Scientist: A proline lies beside a stretch of leucine and valine side chains on our target, a QLRG family DNA packaging protein from Weissella. A helical, 78-residue minibinder is modeled against that surface.

The target sequence is MTDEVYSDILKLVKQNLRIVFNDEDDILKTMIQSADRTVRHAVGTQESFFVDNPSYVLAILKLTANDYLNRSATTDVNLYKTPTGYNDLILEMKADYMVWEQNNGTITEVR

The starting binder is SMKRLITFIKLYKILMRFMKKSPKHKKEVKKAQKEFKKVMKEIRKEMKKNGGKLTRKEFKKFRKSLAKILAEMLRVLN

In silico complex, binder last:
């Protein structure tokens, strides 16, 4: 993820959550990075699939917002709920990745 | 840049698809469509004035306008 894409995602997350201050930007960055790894592990390994990919950006936005709202800095009960529409985005990206790989990436034979 | 602006436009299209899955969001759909159409008309107008280009300042302005629409749509789906 480039710094410019990171900046856009951070701004969108903060606007979505109505965050006006910058004091949590380091925590948000960590959550965005964690969401990035989670999405990539679920979809595929080739970086170029994710360049200019709106479904990837939206999946990160949904995971980050969910983790922020459910961040447990205390011993309170954690809410284990996937964000609405996240699984649909992942399934669609998995299917898109398979088609994209045939046309633009290295085709990997599955045994 | 133009790629980042196009990404925001594509985000709108995905979120609109999700919002349309439920008829309970009809008012929010119409509001988002109205605001998106206004932003797109303004983009086309400025590109005509600038010979098919946008300035760096205009790219930032339009991304901000789209981000406001996207944030409201994300809250509707939350």
């Amino acid at each position: 993820m480039t710094d410019e894409v990171y900046s856009d995602i951070l701004k969108l997350v903060k606007q979505n959550l109505r965050i006006v201050f910058n004091d949590e930007d380091d925590i948000l960055k960590t959550m965005i990075q964690s969401a990035d790894r989670t999405v990539r592990h679920a979809v595929g390994t080739q970086e170029s699939f994710f360049v200019d990919n709106p479904s990837y950006v939206l999946a990160i936005l949904k995971l980050t917002a969910n983790d922020y709202l459910n961040r447990s800095a205390t011993t309170d009960v954690n809410l284990y709920k996937t964000p609405t529409g996240y699984n649909d985005l992942i399934l669609e990206m998995k299917a898109d990745y398979m088609v994209w790989e045939q046309n633009n990436g290295t085709i990997t034979e599955v045994r | 840049s133009m790629k980042r602006l196009i990404t925001f436009i594509k985000l709108y299209k995905i979120l609109m698809r999700f919002m349309k899955k439920s008829p309970k969001h009809k008012k929010e759909v119409k509001k988002a469509q109205k605001e998106f159409k206004k932003v797109m008309k303004e983009i086309r107008k400025e590109m005509k004035k600038n010979g098919g280009k946008l300035t760096r300042k205009e790219f930032k302005k339009f991304r901000k306008s789209l981000a406001k629409i996207l944030a409201e749509m994300l809250r509707v789906l939350n």

Colleague: Binder helix 1 covers that proline, P54, and the target's V57 and L58, while helix 3 meets its L12, Q15 and N16. All structures and binding effects here are computed, with no experimental test behind them.

Scientist: Each round mutates the baseline, the best binder so far. Does K68D, in helix 3, compromise predicted binding?

Colleague: Yes, it does. The lysine only grazes the target's Q15, and the aspartate variant has no reliable pose, so contacts cannot explain the loss.

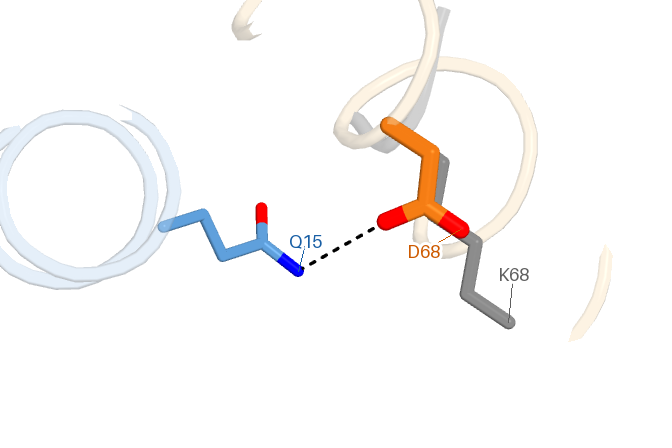
K68D near the target's Q15, with old side chains gray, new ones orange and target residues blue. Only one of the repeated predictions is pictured each time, with dashes for its possible hydrogen bonds; the text follows the consensus of the predictions, so the two can differ.

Scientist: After F18E, in helix 1, does predicted binding go down?

Colleague: No, it stays about level. Packing against the target's L58 and L89 gives way to a salt bridge with its K62. Elsewhere, binder R63 gains a bridge to target D8, while binder K21 loses one to D88. The changes may cancel, and the baseline stands.

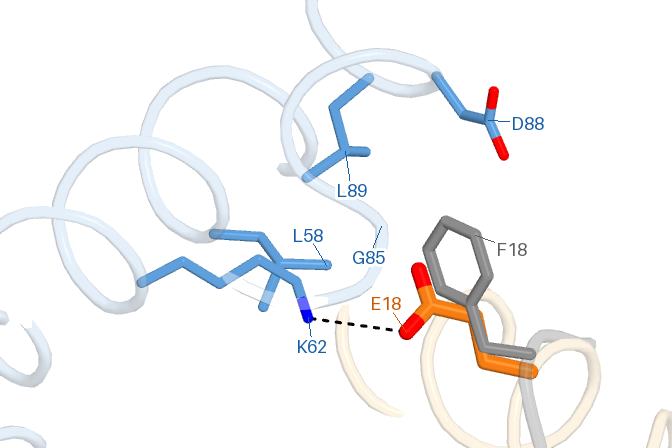
F18E with the target's L58, K62 and L89.

Scientist: How would you tag F8Y, Q33K and L70I together: better, worse or tie?

Colleague: Better, as predicted, and all are kept. Binder Y8 retains packing on the target's D8 and L12, and its hydroxyl allows a hydrogen bond to D8. Binder I70 meets L12 as leucine did, and position 33, in helix 2, makes no lasting contact. The hydrogen bond is a plausible cause, but it isn't isolated.

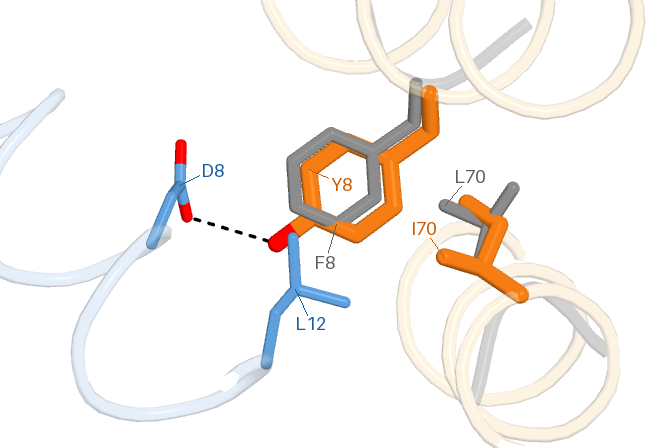
F8Y and L70I with the target's D8 and L12.

Scientist: Is predicted binding lower or higher after A67G, in helix 3?

Colleague: Higher, so glycine joins the baseline. Both residues only brush the target's L12 and Q15. Removing the methyl might let the helix settle closer, though the contacts don't show it.

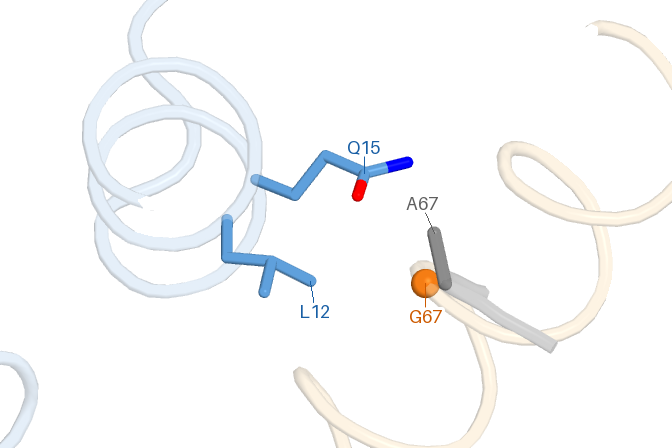
A67G beside the target's L12 and Q15.

Scientist: True or false: R4M, in helix 1, would boost affinity.

Colleague: False; predicted affinity drops sharply. Methionine packs against the target's E4 and D8 but cannot form arginine's salt bridge to D8. This acidic patch seems to want a positive partner, so arginine stays.

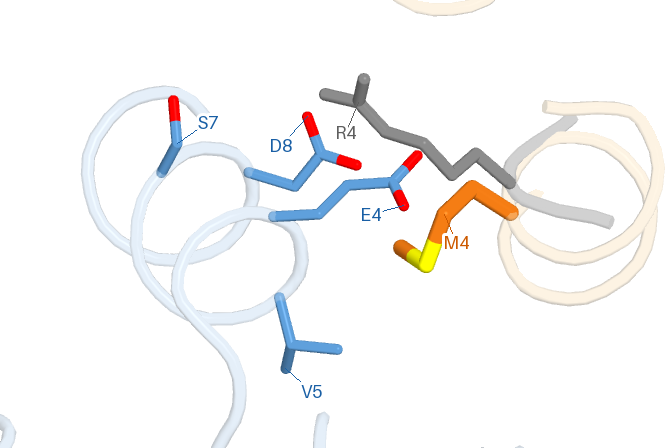
R4M facing the target's E4 and D8.

Scientist: Is the L11I variant, also in helix 1, a stronger binder than the baseline?

Colleague: Yes, it is predicted stronger, and it is kept. Isoleucine holds on to the target's P54 and V57 but gives up L58, while binder K3 and T7 gain packing on the target's D52 and P54. Branching nearer the backbone may seat the helix better.

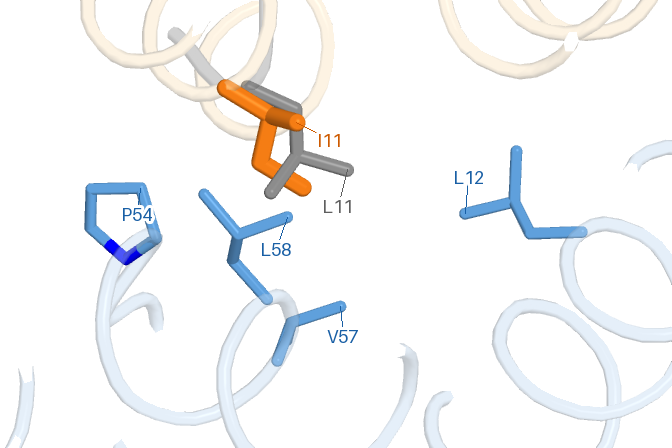
L11I with the target's P54, V57 and L58.

Scientist: Does I11Y compromise binding relative to that baseline?

Colleague: Yes, in the prediction, so isoleucine remains. The ring additionally reaches the target's L12 and L58, but binder T7 leaves P54 and binder Y8 loses its hydrogen bond. The extra bulk probably displaces its neighbors.

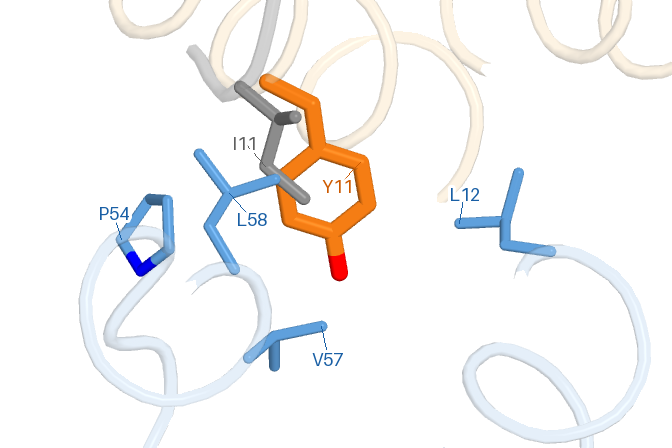
I11Y among the target's L12, P54, V57 and L58.

Scientist: After T7V with K68D, does binding go down?

Colleague: No, it is predicted to rise, and both carry forward. Valine replaces threonine's hydroxyl with a methyl and packs on the target's D52 as well as P54. Binder D68 now hydrogen-bonds to the target's Q15. K68D alone hurt the starting design, so either valine outweighs it or the altered background suits it.

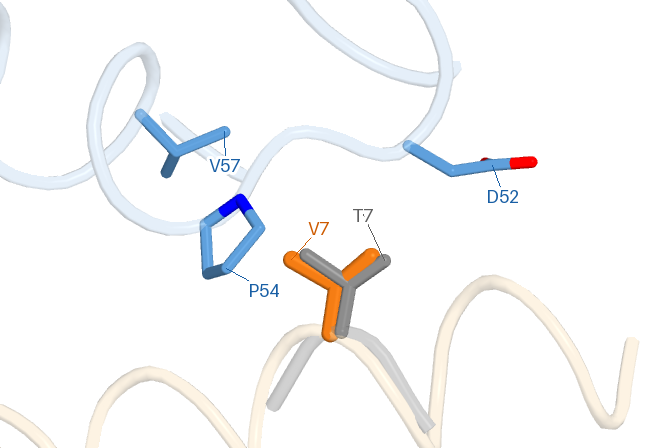
T7V with the target's D52, P54 and V57.

Scientist: Better, worse or tie for Y8R, K64Q and G67Q?

Colleague: Far worse by prediction, and none is kept. Binder R8 forms a salt bridge with target D8, Q64 hydrogen-bonds to target Q15, and Q67 presses against L12 and Q15. Yet binder R63 loses its bridge to D8, and I70 loses L12. Crowding at 67 or competition between arginines could be responsible.

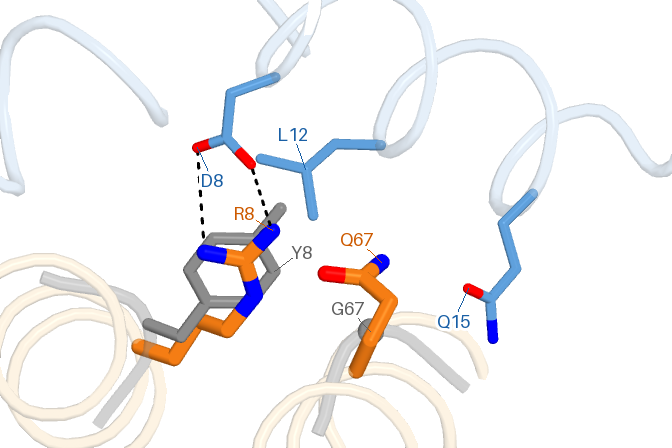
Y8R and G67Q with the target's D8, L12 and Q15.

Scientist: Is binding lower or higher after I11L with R17H, both in helix 1?

Colleague: Much lower in the model, so both are dropped. Leucine regains the target's L58, but binder V7 comes off P54 and L74 off K62. The shorter, mostly neutral histidine loses arginine's bridge to target E92. Leucine's earlier showing suggests it bears some of the cost.

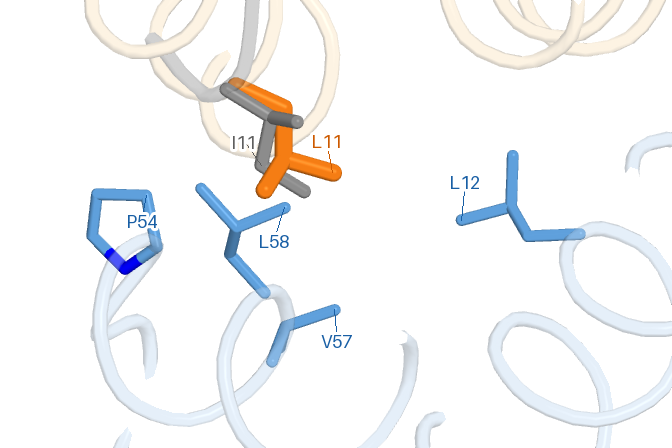
I11L with the target's P54, V57 and L58.

Scientist: True or false: K3R, F18E and N78Q together would boost affinity.

Colleague: True; predicted affinity rises, giving a new baseline. Binder R3 adds a salt bridge to its packing on target D52. Binder E18 trades packing on the target's G85, D88 and L89 for a bridge to K62. At the binder's tip, the longer Q78 hydrogen-bonds to target N16, where asparagine only skimmed T84. F18E alone tied earlier, so the others may matter more, but that remains an inference.

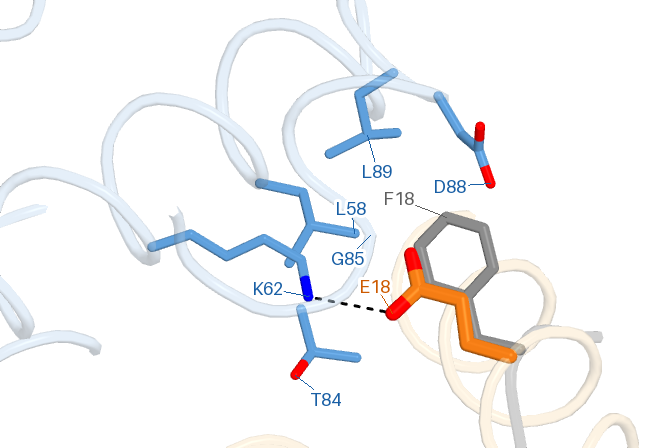
F18E with the target's K62, G85, D88 and L89.

Scientist: Is the L74Y variant, in helix 3, a stronger binder?

Colleague: No, it is predicted weaker, and leucine stays. Tyrosine keeps contact with the target's N16 and adds K62. The ring may be too bulky, but the contacts don't explain the decline.

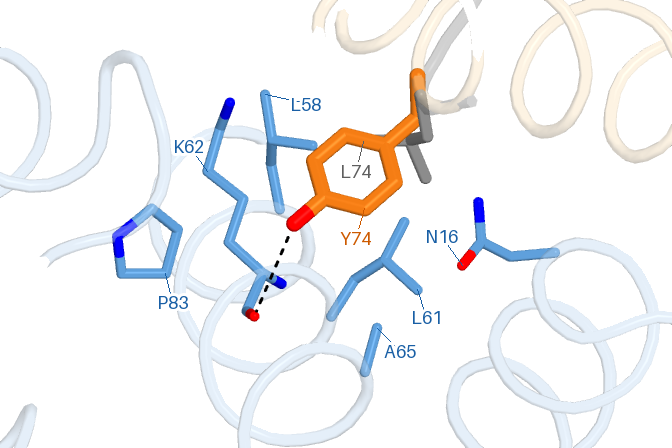
L74Y near the target's N16 and K62.

Scientist: Does R17K with E72D compromise binding?

Colleague: No, it roughly matches the baseline in the prediction and isn't adopted. Both keep their charge but shorten their reach, losing bridges to the target's E92 and R18, respectively. Binder Q78 also loses its hydrogen bond. These links appear dispensable.

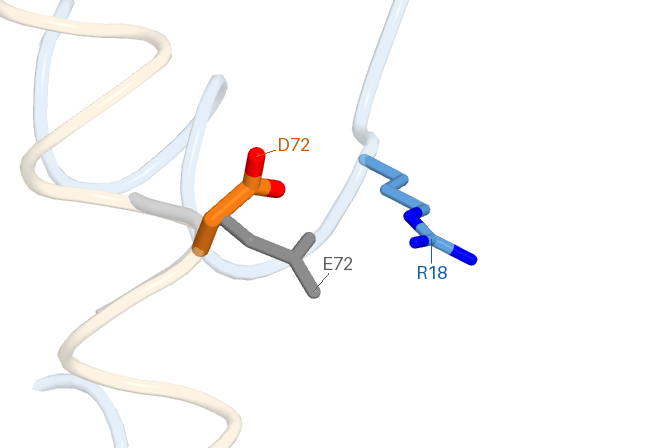
E72D beside the target's R18.

Scientist: After K10H, in helix 1, does binding go down?

Colleague: No, it is expected to stay about level, and lysine is retained. Either side chain rests on the target's P54, suggesting that packing matters more than charge here.

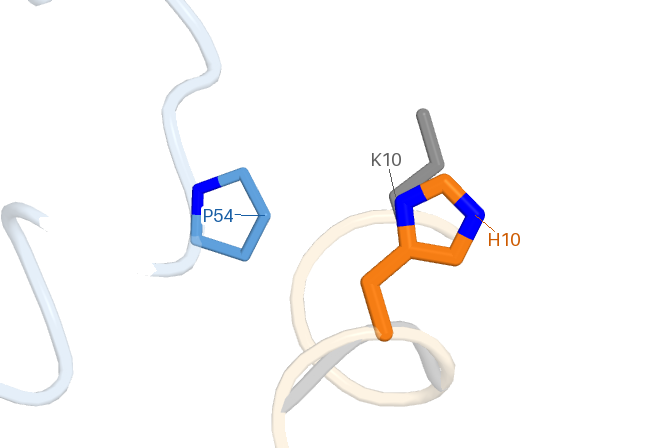
K10H against the target's P54.

Scientist: Which tag fits I11R: better, worse or tie?

Colleague: Worse, by a wide predicted margin, so it is discarded. No dependable pose emerges. Isoleucine sits on the target's nonpolar P54 and V57, where burying a charge would probably be costly.

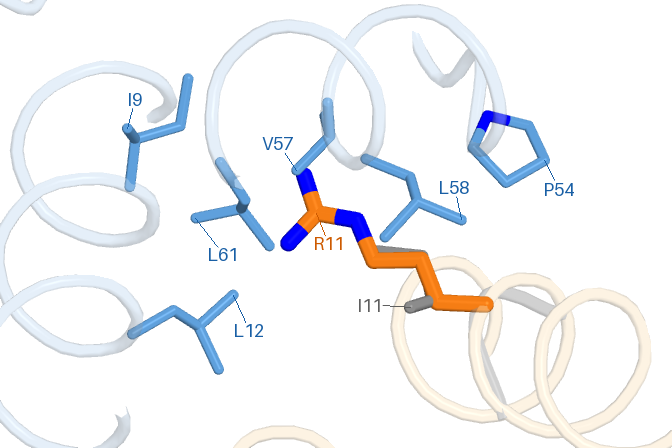
I11R laid onto the earlier design's pose, near the target's P54, V57 and L58.

Scientist: Is binding lower or higher after Y8N with I11Y?

Colleague: Far lower, the model predicts, and neither is kept. The small binder N8 loses tyrosine's hold on the target's D8 and L12. Binder Y11 again spreads onto L12 and L58, while V7 loses the target's D52 and P54. Removing one ring and misplacing another likely compounds the harm.

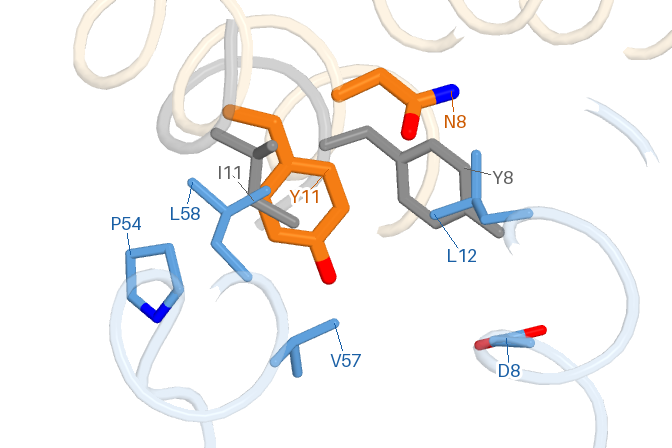
Y8N and I11Y with the target's D8, L12, P54 and L58.

Scientist: Which design comes out best overall?

Colleague: The baseline from round 11, carrying K3R, T7V, F8Y, L11I, F18E, Q33K, A67G, K68D, L70I and N78Q. It is predicted to bind far better than the start, with a confidently modeled interface.

Its sequence is SMRRLIVYIKIYKILMREMKKSPKHKKEVKKAKKEFKKVMKEIRKEMKKNGGKLTRKEFKKFRKSLGDIIAEMLRVLQ

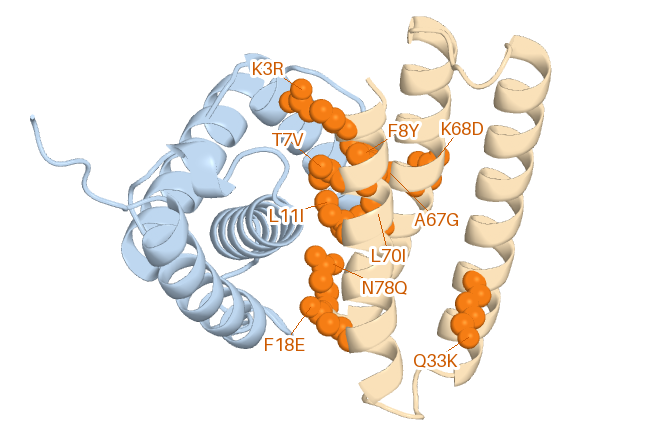
The final complex, with the target pale blue, the binder pale orange and side chains that differ from the start as orange spheres.

Scientist: What does this target want from a binder?

Colleague: The predictions favor compact nonpolar side chains over its P54, V57 and L58: binder I11 especially, alongside V7, I14 and L15. They favor arginine at binder position 4 against the target's E4 and D8, glycine at 67, and leucine over tyrosine at 74.

With less certainty, because they arrive in combinations, they favor tyrosine at binder position 8 across target D8 and L12, arginine at 3 for target D52, and polar partners at 68 and 78 for target Q15 and N16. Binder positions 10, 17, 18 and 72 look more tolerant. Avoid tyrosine or arginine at 11 and loss of the charge at 4, and don't assume extra contacts mean better predicted binding.